# Antibody variants against the molybdopterin synthase sulfur carrier subunit

Target, the molybdopterin synthase sulfur carrier subunit: MAVEILYFAWVRQKVGKGAERIALPPGATDIAGLMAHLAAQSPGHAEAFAHGKQIRAAVNQEFVAPGHPVKDGDEVAFFPPVTGG

Starting antibody Fv, each chain numbered sequentially: VH: QVQLVQSGAEVKKPGASVKVSCKAFGYNFEFGTIHWVRQAPGQGLEWVGWILPSHDKTRYAQKFQGRVTMTRDTSISTAYMELSRLRSDDTAVYYCARSFHVRGHYLESWGQGTMVTVSS VL: DIQMTQSPSSVSASVGDRVTIACQASQYSAGRFNWYQQRPGKAPQLLIYAASTLQSGVPSRFSGSGSGTDFTLTINSLQPEDFATYYCQQFYNGRLTFGGGTKLEIK

In silico complex, binder last:
């Protein structure tokens, strides 16, 4: 079971990569759980997700809340709040 | 303001290829998603596909799979759509339009359109 | 793929009239519906996104409503500049689909 993670803007810069594919951990059933898991992966991840209140998520290009489920094959995007348009 | 400026009109013969450009101004090109939408004379809008420039990720309408390639050059904030093996029913105005990938279910800004005419 | 049925294909109306345009997805979808206006010879412009939210600069005589598979665009007190073709659009599973369009002629 795997998900594709896309990072945007300052989140991308702090994590140090634009994308990664990870196995979905057993305890990460929603976006909040996935963020907690990712925060533990490196110092860059930890720094990015320490600002978790300033990070938004999308699943398969749909904006979602932290309680939204995550499943095998999903694309998950993490990005700062957007003001364009 | 966001602006999308497209390349000029093209006339092509059947079997040729065409490459249309779309240069973006007024937003972070790497954050948005560029869609391509065409409109044959007197007809409705038809979605061709999108590209996410920041990740070079694409999705094409099934009808165009195998004939369309979308690319970008982030250094000049430009997206491209190339359509190959042209036939007369590819004659249309081709628009680029911008959305946000993560809110991007609506096309907020549109280019002026590029007329592509395919005739023998 | 989800197909979009838009009706009517054309309508003639007078200045001041109320016009309603309908759009229906072929299958139930949790996706969002958007509406565009295209004036003759111009690129389309976003009118309404997320079914009912007016884009900045769009007059309040335009409104959108609906849920599930059935959505409507309403123009109250039609004005001469509203002569255009109107398209609905849905985004679902990474793909866009447009309705066939409604040509609005003002008399």
């Amino acid at each position: 079971m795997a998900v594709e993670i896309l990072y945007f803007a300052w989140v991308r810069q702090k994590v140090g990569k634009g994308a990664e594919r990870i196995a979905l951990p057993p305890g990460a059933t929603d976006i909040a759980g996935l963020m907690a898991h990712l925060a533990a992966q490196s110092p860059g991840h930890a720094e990015a997700f320490a600002h978790g209140k300033q990070i938004r998520a999308a699943v398969n290009q749909e904006f979602v809340a932290p309680g939204h489920p995550v499943k095998d094959g999903d694309e998950v995007a993490f990005f700062p709040p957007v003001t364009g348009g | 303001q966001v602006q999308l400026v497209q390349s000029g009109a093209e006339v092509k013969k059947p079997g040729a290829s065409v490459k249309v450009s779309c240069k973006a101004f007024g937003y972070n090109f790497e954050f948005g998603t560029i869609h391509w939408v065409r409109q044959a004379p007197g007809q409705g809008l038809e979605w061709v596909g999108w590209i996410l420039p920041s990740h070079d990720k694409t999705r094409y309408a099934q009808k165009f799979q195998g004939r369309v390639t979308m690319t970008r050059d982030t250094s000049i904030s430009t997206a491209y759509m190339e359509l190959s093996r042209l036939r007369s029913d590819d004659t249309a105005v081709y628009y680029c339009a911008r959305s946000f990938h993560v809110r991007g279910h609506y096309l907020e800004s549109w280019g002026q359109g590029t007329m592509v005419t395919v005739s023998s | 793929d989800i197909q979009m049925t838009q009706s009517p294909s054309s309508v003639s109306a007078s200045v001041g009239d109320r016009v309603t345009i309908a759009c229906q997805a072929s299958q139930y979808s949790a996706g969002r519906f958007n509406w565009y206006q295209q004036r003759p010879g111009k690129a389309p412009q976003l009118l309404i996104y997320a079914a009912s939210t007016l884009q900045s600069g769009v007059p309040s005589r335009f409104s959108g409503s609906g849920s599930g598979t059935d959505f409507t665009l309403t123009i109250n007190s039609l004005q001469p500049e509203d002569f255009a073709t109107y398209y609905c659009q849905q985004f679902y599973n990474g793909r866009l689909t447009f309705g066939g369009g409604t040509k609005l002629e003002i008399k």

All structures and outcomes described here were computed predictions, not experimental measurements.

## Trial 1: heavy p.Leu52Ile

Heavy Leu52, in CDR-H2, lay against target Phe8 and became isoleucine. Predicted binding went sharply downward from the starting design. No reliable complex emerged. Since the two side chains are isomers, the likely problem was shape: isoleucine branches closer to the backbone.

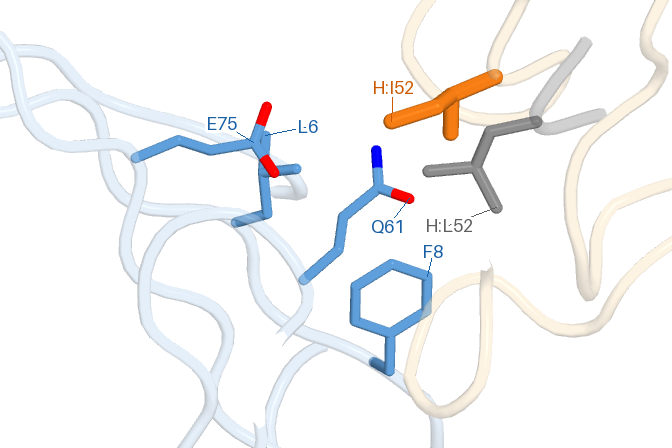
Heavy p.Leu52Ile near target Leu6 and Phe8, with the old side chain gray, the new orange and target residues blue. The close-ups each come from a single predicted structure, whose polar contacts are dashed; the description keeps to bonds found in a majority of the models.

## Trial 2: light p.Phe91Tyr

Light Phe91, in CDR-L3, rested on target Gln61 and became tyrosine. The predicted outcome for target engagement was essentially no change. Tyrosine only grazed target Asn60 and Gln61, suggesting that close packing here mattered little.

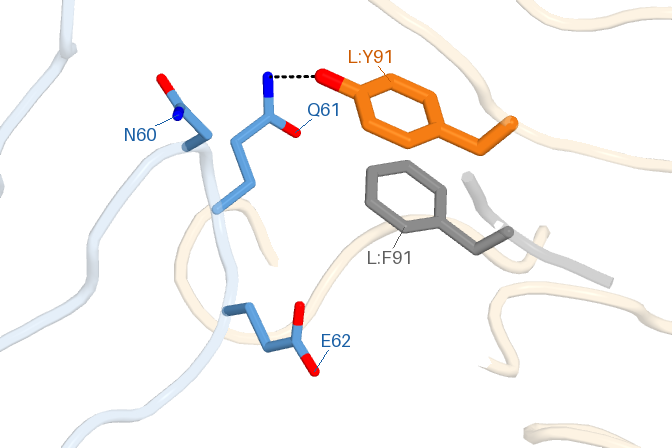
Light p.Phe91Tyr near target Asn60, Gln61 and Glu62.

## Trial 3: heavy p.Ser54Gly and p.Val102Ile

Heavy Ser54 made a backbone hydrogen bond to target Arg12, while heavy Val102, in CDR-H3, touched target Ala58 and Phe79. With glycine and isoleucine in their places, predicted binding came out weaker than for the running best. The binder's placement became uncertain. Added loop flexibility or an ill-fitting branched side chain could have been responsible.

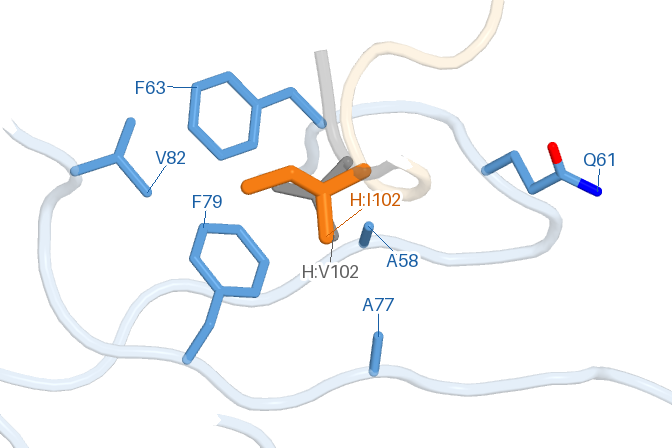
Heavy p.Val102Ile near target Ala58, Phe63 and Phe79.

## Trial 4: heavy p.Trp50Leu and light p.Phe91Ile

Heavy Trp50 skimmed target Gln61, which light Phe91 contacted more fully. Both became aliphatic, and the result was a much looser predicted binder. No dependable arrangement was found. These rings may have supported the surrounding loops, though neither swap was tested alone.

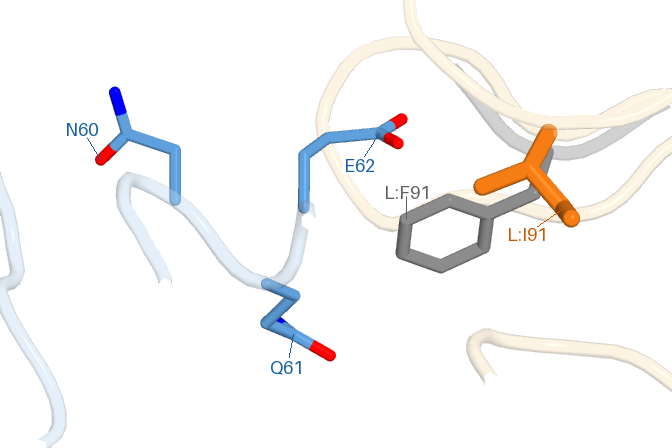
Light p.Phe91Ile, overlaid on the earlier design's pose, near target Asn60, Gln61 and Glu62.

## Trial 5: heavy p.Leu52Ile and light p.Phe91His

Isoleucine again replaced heavy Leu52 beside target Phe8, while histidine replaced light Phe91 beside target Gln61. Computed binding moved steeply downward. The complex was unresolved. The heavy swap had sufficed for a large loss, so little could be inferred about histidine.

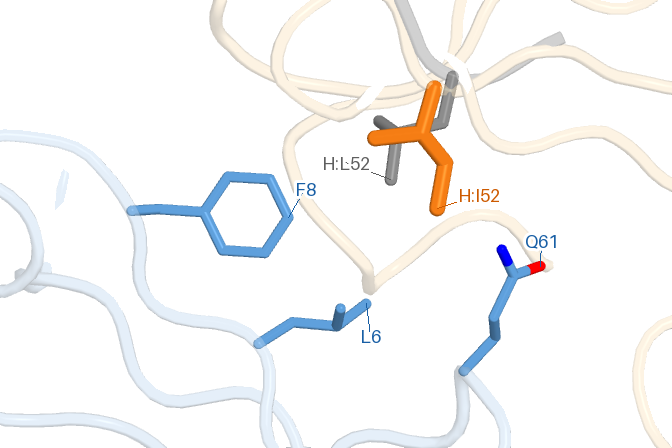
Heavy p.Leu52Ile near target Leu6, Phe8 and Gln61.

## Trial 6: heavy p.Phe31Lys and p.Val102Tyr

Heavy Phe31, in CDR-H1, covered target Phe8 and Val82, and heavy Val102 met target Ala58 and Phe79. The predicted outcome of introducing lysine and tyrosine was a loss. No trustworthy contacts could be assigned. Placing a charge or a hydroxyl against this nonpolar surface plausibly carried a desolvation cost.

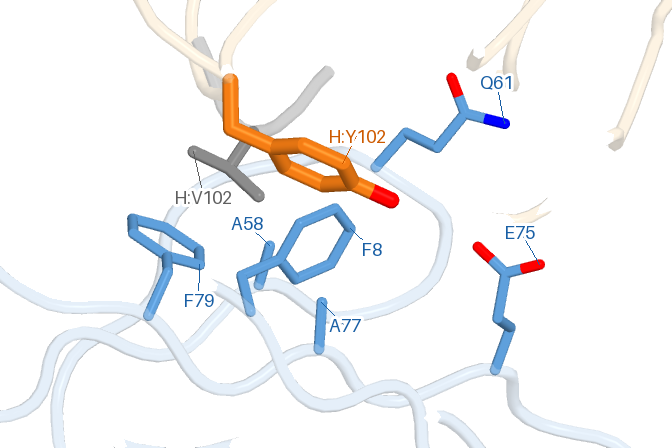
Heavy p.Val102Tyr near target Phe8, Ala58 and Phe79.

## Trial 7: heavy p.His101Phe and p.His105Phe

In CDR-H3, heavy His101 touched target Phe8 and Gln61 and hydrogen-bonded to Glu75, while heavy His105 leaned on target Glu62. With both turned to phenylalanine, predicted binding came out about equal to the running best.

Heavy Phe101 kept only target Phe8, and heavy Phe105 brushed target Gln61. New contacts, from heavy Phe100 to target Gly85 and light Arg32 to target Glu62, may have offset the lost bond.

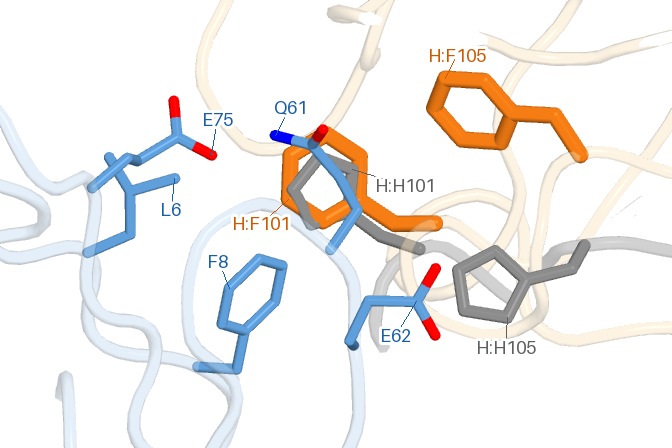
Heavy p.His101Phe and p.His105Phe near target Phe8, Gln61, Glu62 and Glu75.

## Trial 8: heavy p.Val102Phe and light p.Gly94Ser

Phenylalanine replaced heavy Val102, next to target Ala58 and Phe79, and serine replaced light Gly94, which scarcely reached target Gln61. The resulting binder was predicted to be much tighter and became the running best.

Heavy Phe102 nestled against target Phe63, Phe79 and Val82 and formed a backbone-to-backbone hydrogen bond with Phe63. Heavy Arg103 and Gly104 gained similar bonds with target Gln61, while light Ser94 remained peripheral. The ring probably helped seat CDR-H3 against the target's backbone, although the two swaps were not separated.

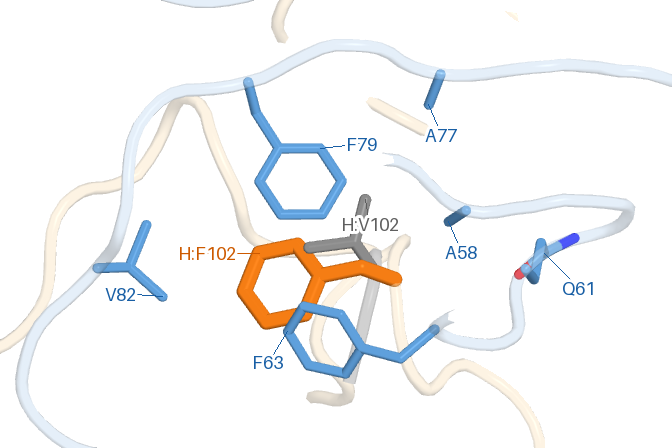
Heavy p.Val102Phe near target Phe63, Phe79 and Val82.

## Trial 9: heavy p.Phe31Leu and light p.Arg32His

Heavy Phe31, now touching target Phe8, Ala9, Pro80 and Val82, became leucine. Light Arg32, salt-bridged from CDR-L1 to target Glu62, became histidine. The direction of predicted binding was downward.

Leucine reached only target Phe8, and histidine offered Glu62 a hydrogen bond in place of the salt bridge. Reduced nonpolar coverage, weaker charge pairing or both could explain the loss.

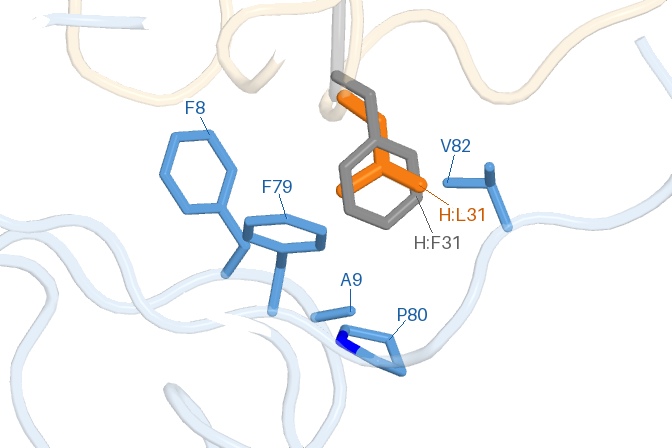
Heavy p.Phe31Leu near target Phe8, Ala9, Pro80 and Val82.

## Trial 10: heavy p.Gly32Tyr and p.Thr33Asn

Heavy Gly32 and Thr33, in CDR-H1, had no lasting target contacts. The predicted outcome of swapping in tyrosine and asparagine was an improvement, and both were carried forward.

Tyrosine lightly touched target Thr83 and Gly85, and asparagine grazed target Gln61. Heavy Phe100 gained packing against target Phe63 and Val82, and heavy Phe102 against target Phe8, though heavy Phe31 and His101 lost some. The benefit may have come indirectly, through resettled loops.

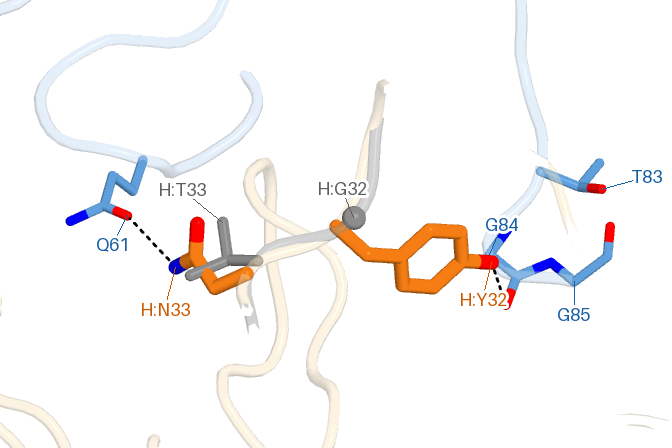
Heavy p.Gly32Tyr and p.Thr33Asn near target Gln61, Thr83 and Gly85.

## Trial 11: heavy p.Leu52Phe and p.Lys57Gly

Heavy Leu52 adjoined target Phe8, and heavy Lys57 formed salt bridges with target Glu4 and Glu75. With phenylalanine and glycine there, predicted binding came out far weaker than for the running best.

The ring still met target Phe8, but both bridges vanished, as did hydrogen bonds from heavy Ser54 and His55 to target Arg12 and Tyr7. Lost charge pairing and a displaced CDR-H2 were both plausible causes.

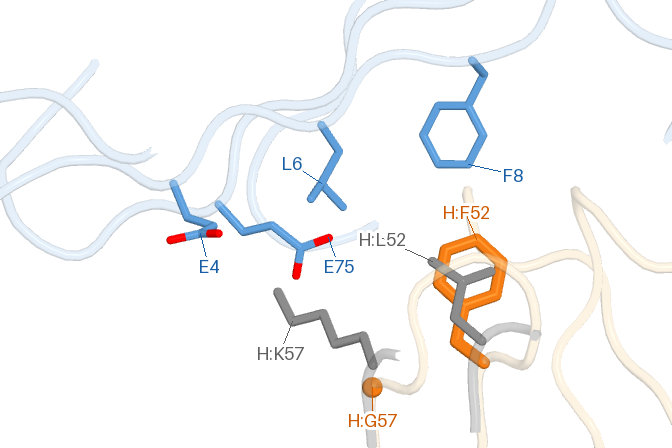
Heavy p.Leu52Phe and p.Lys57Gly near target Glu4, Phe8 and Glu75.

## Trial 12: heavy p.Phe102Arg and p.Arg103Leu

Heavy Phe102 sat among target Phe8, Ala58, Phe63, Ala77 and Phe79. Heavy Arg103 touched target Phe63 and paired backbones with Gln61. Arginine and leucine took their respective places, giving a far looser predicted binder. It could not be placed reliably, perhaps because a charge now faced the hydrophobic patch, though leucine may have contributed.

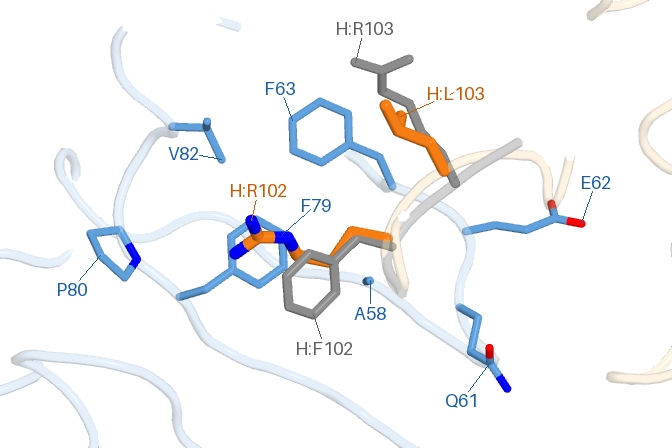
Heavy p.Phe102Arg and p.Arg103Leu near target Gln61, Phe63 and Phe79.

## Trial 13: heavy p.Arg103Lys

Heavy Arg103, contacting target Gln61 and Phe63, became lysine. Predicted binding moved in neither direction appreciably, and arginine stayed. Lysine kept the packing on target Phe63 without the Gln61 backbone bond, suggesting that either long, basic side chain could serve.

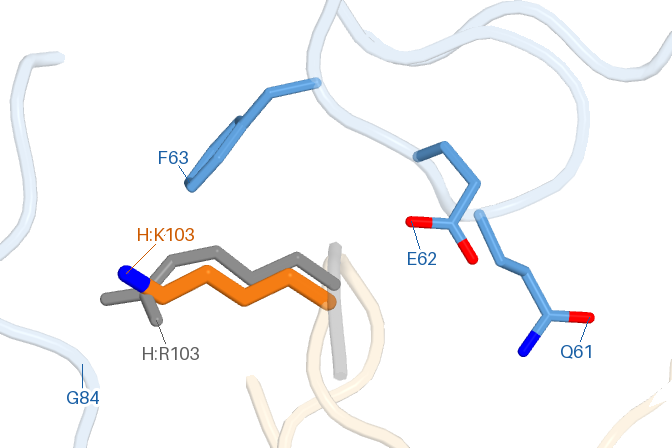
Heavy p.Arg103Lys near target Gln61, Glu62 and Phe63.

## Trial 14: heavy p.Tyr32Leu and p.His55Phe

Heavy Tyr32 brushed target Thr83 and Gly85. Heavy His55 lay against target Leu6, Phe8 and Gly18 and hydrogen-bonded to the backbones of Tyr7 and Gly18. The predicted outcome of substituting leucine and phenylalanine was a large loss.

Leucine made no steady contact, and heavy Phe100 left target Phe63 and Val82. Heavy Phe55 additionally touched target Arg12 and Ala19 but lacked histidine's hydrogen bonds. Broader packing apparently could not repay these combined losses.

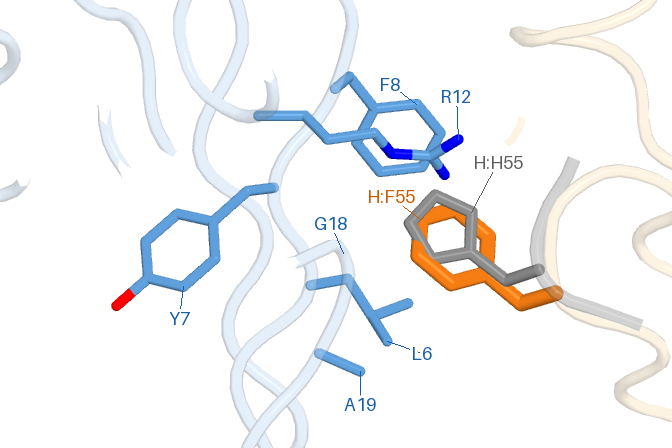
Heavy p.His55Phe near target Leu6, Tyr7, Phe8 and Gly18.

## Trial 15: heavy p.Glu108Asp

Heavy Glu108, in CDR-H3, had no persistent target contact. With the shorter aspartate, predicted binding came out stronger, making this the running best. Aspartate also stayed clear of the target, and a hydrogen bond from light Ser94 to target Gln61 disappeared. The contacts did not explain the gain.

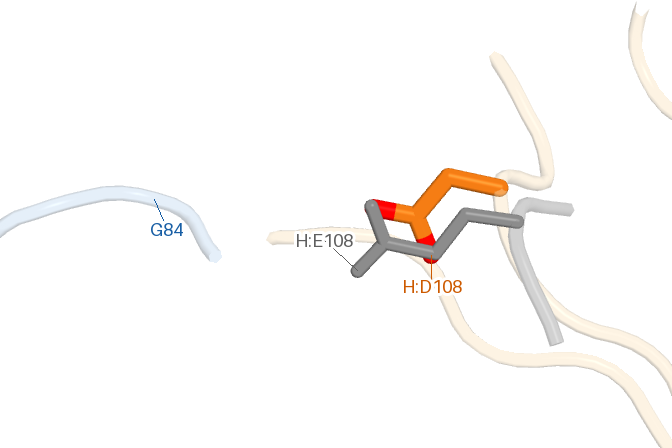
Heavy p.Glu108Asp with target Gly84.

## Trial 16: heavy p.Arg98Leu and p.Phe102Trp

Leucine replaced heavy Arg98, which grazed target Gly85, and tryptophan replaced heavy Phe102 in the hydrophobic patch. The resulting binder was predicted to be looser than the running best.

Leucine made no lasting contact. Tryptophan kept the backbone bond with target Phe63 and reached Gln61, but lost packing against Phe63, Ala77 and Val82. It may have been too bulky, or removing arginine may have unsettled the base of CDR-H3.

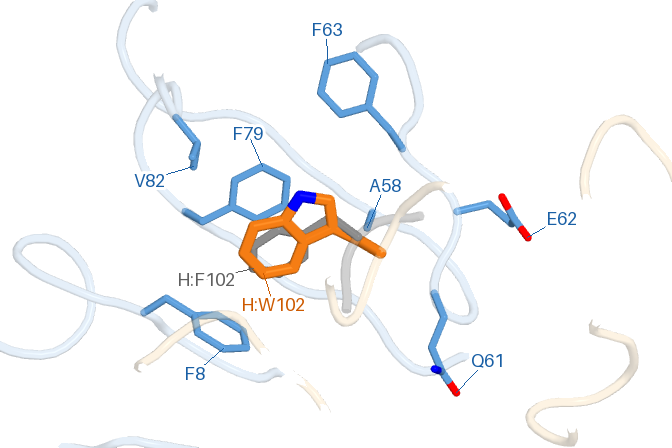
Heavy p.Phe102Trp near target Phe8, Ala58, Phe63 and Phe79.

## Trial 17: heavy p.Phe31Gln and light p.Phe91Thr

Heavy Phe31 covered target Phe8, Ala9 and Val82, and light Phe91 met target Gln61. Both became smaller, polar residues, and predicted binding went sharply downward. Glutamine merely skimmed target Ala9 and Val82, while threonine held no steady contact. Lost aromatic packing at either site was the likely cost.

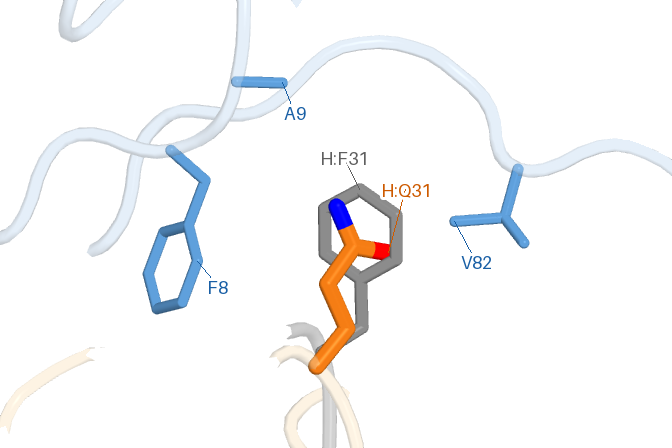
Heavy p.Phe31Gln near target Phe8, Ala9 and Val82.

## Trial 18: heavy p.Ser54Glu

Heavy Ser54, whose backbone bonded to target Arg12, became glutamate. The predicted outcome for engagement was a large loss.

Glutamate formed a salt bridge with target Arg12, but the backbone bond disappeared. Despite some new contacts elsewhere, heavy Asn33 and Gly104 lost their bonds to target Gln61, and heavy Phe102 left target Val82. Accommodating the longer side chain may have shifted the whole interface.

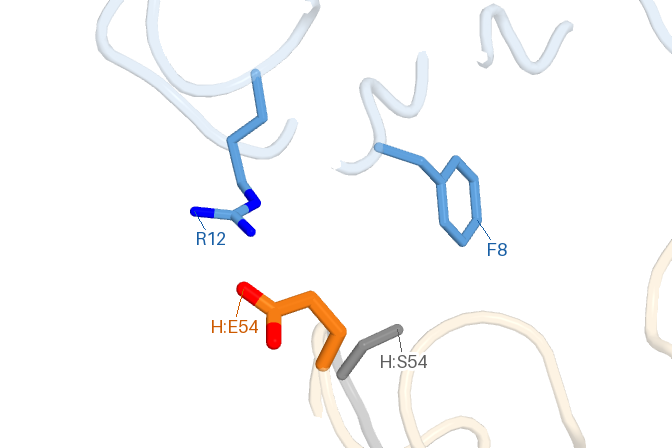
Heavy p.Ser54Glu near target Phe8 and Arg12.

## The overall best design

The trial 15 design ranked highest, with predicted binding far above the start. It carried heavy p.Gly32Tyr, p.Thr33Asn, p.Val102Phe and p.Glu108Asp, plus light p.Gly94Ser.

Its sequence: VH: QVQLVQSGAEVKKPGASVKVSCKAFGYNFEFYNIHWVRQAPGQGLEWVGWILPSHDKTRYAQKFQGRVTMTRDTSISTAYMELSRLRSDDTAVYYCARSFHFRGHYLDSWGQGTMVTVSS VL: DIQMTQSPSSVSASVGDRVTIACQASQYSAGRFNWYQQRPGKAPQLLIYAASTLQSGVPSRFSGSGSGTDFTLTINSLQPEDFATYYCQQFYNSRLTFGGGTKLEIK

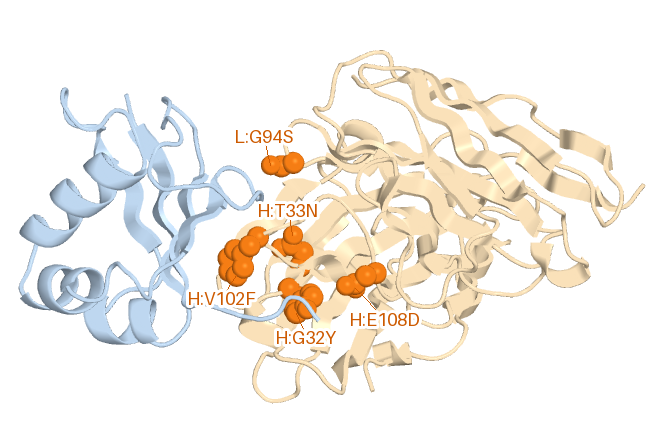
The final complex, with the target pale blue, the binder pale orange and side chains differing from the start as orange spheres.

## What the predictions favored

The predictions favored phenylalanine at heavy positions 31 and 102, which together with heavy Phe100 covered the nonpolar surface around target Phe8, Phe63, Phe79 and Val82. Heavy residues 102 to 104 added backbone pairing with target Phe63 and Gln61.

Around that core, they favored heavy Leu52 against target Phe8, a small heavy Ser54 beside target Arg12, and a hydrogen-bonding heavy His55. Positive side chains met the target's acids: heavy Lys57 at Glu4 and Glu75, and light Arg32 at Glu62. Heavy Tyr32 with Asn33 was preferred, as was heavy Asp108. Light position 91 accepted phenylalanine or tyrosine, and heavy position 103 arginine or lysine.

The clearest choices to avoid were isoleucine at heavy 52 and glutamate at heavy 54, each tested alone. Paired swaps also argued, less directly, against removing the salt bridges, placing charged or polar side chains on the hydrophobic patch, or enlarging heavy Phe102 to tryptophan.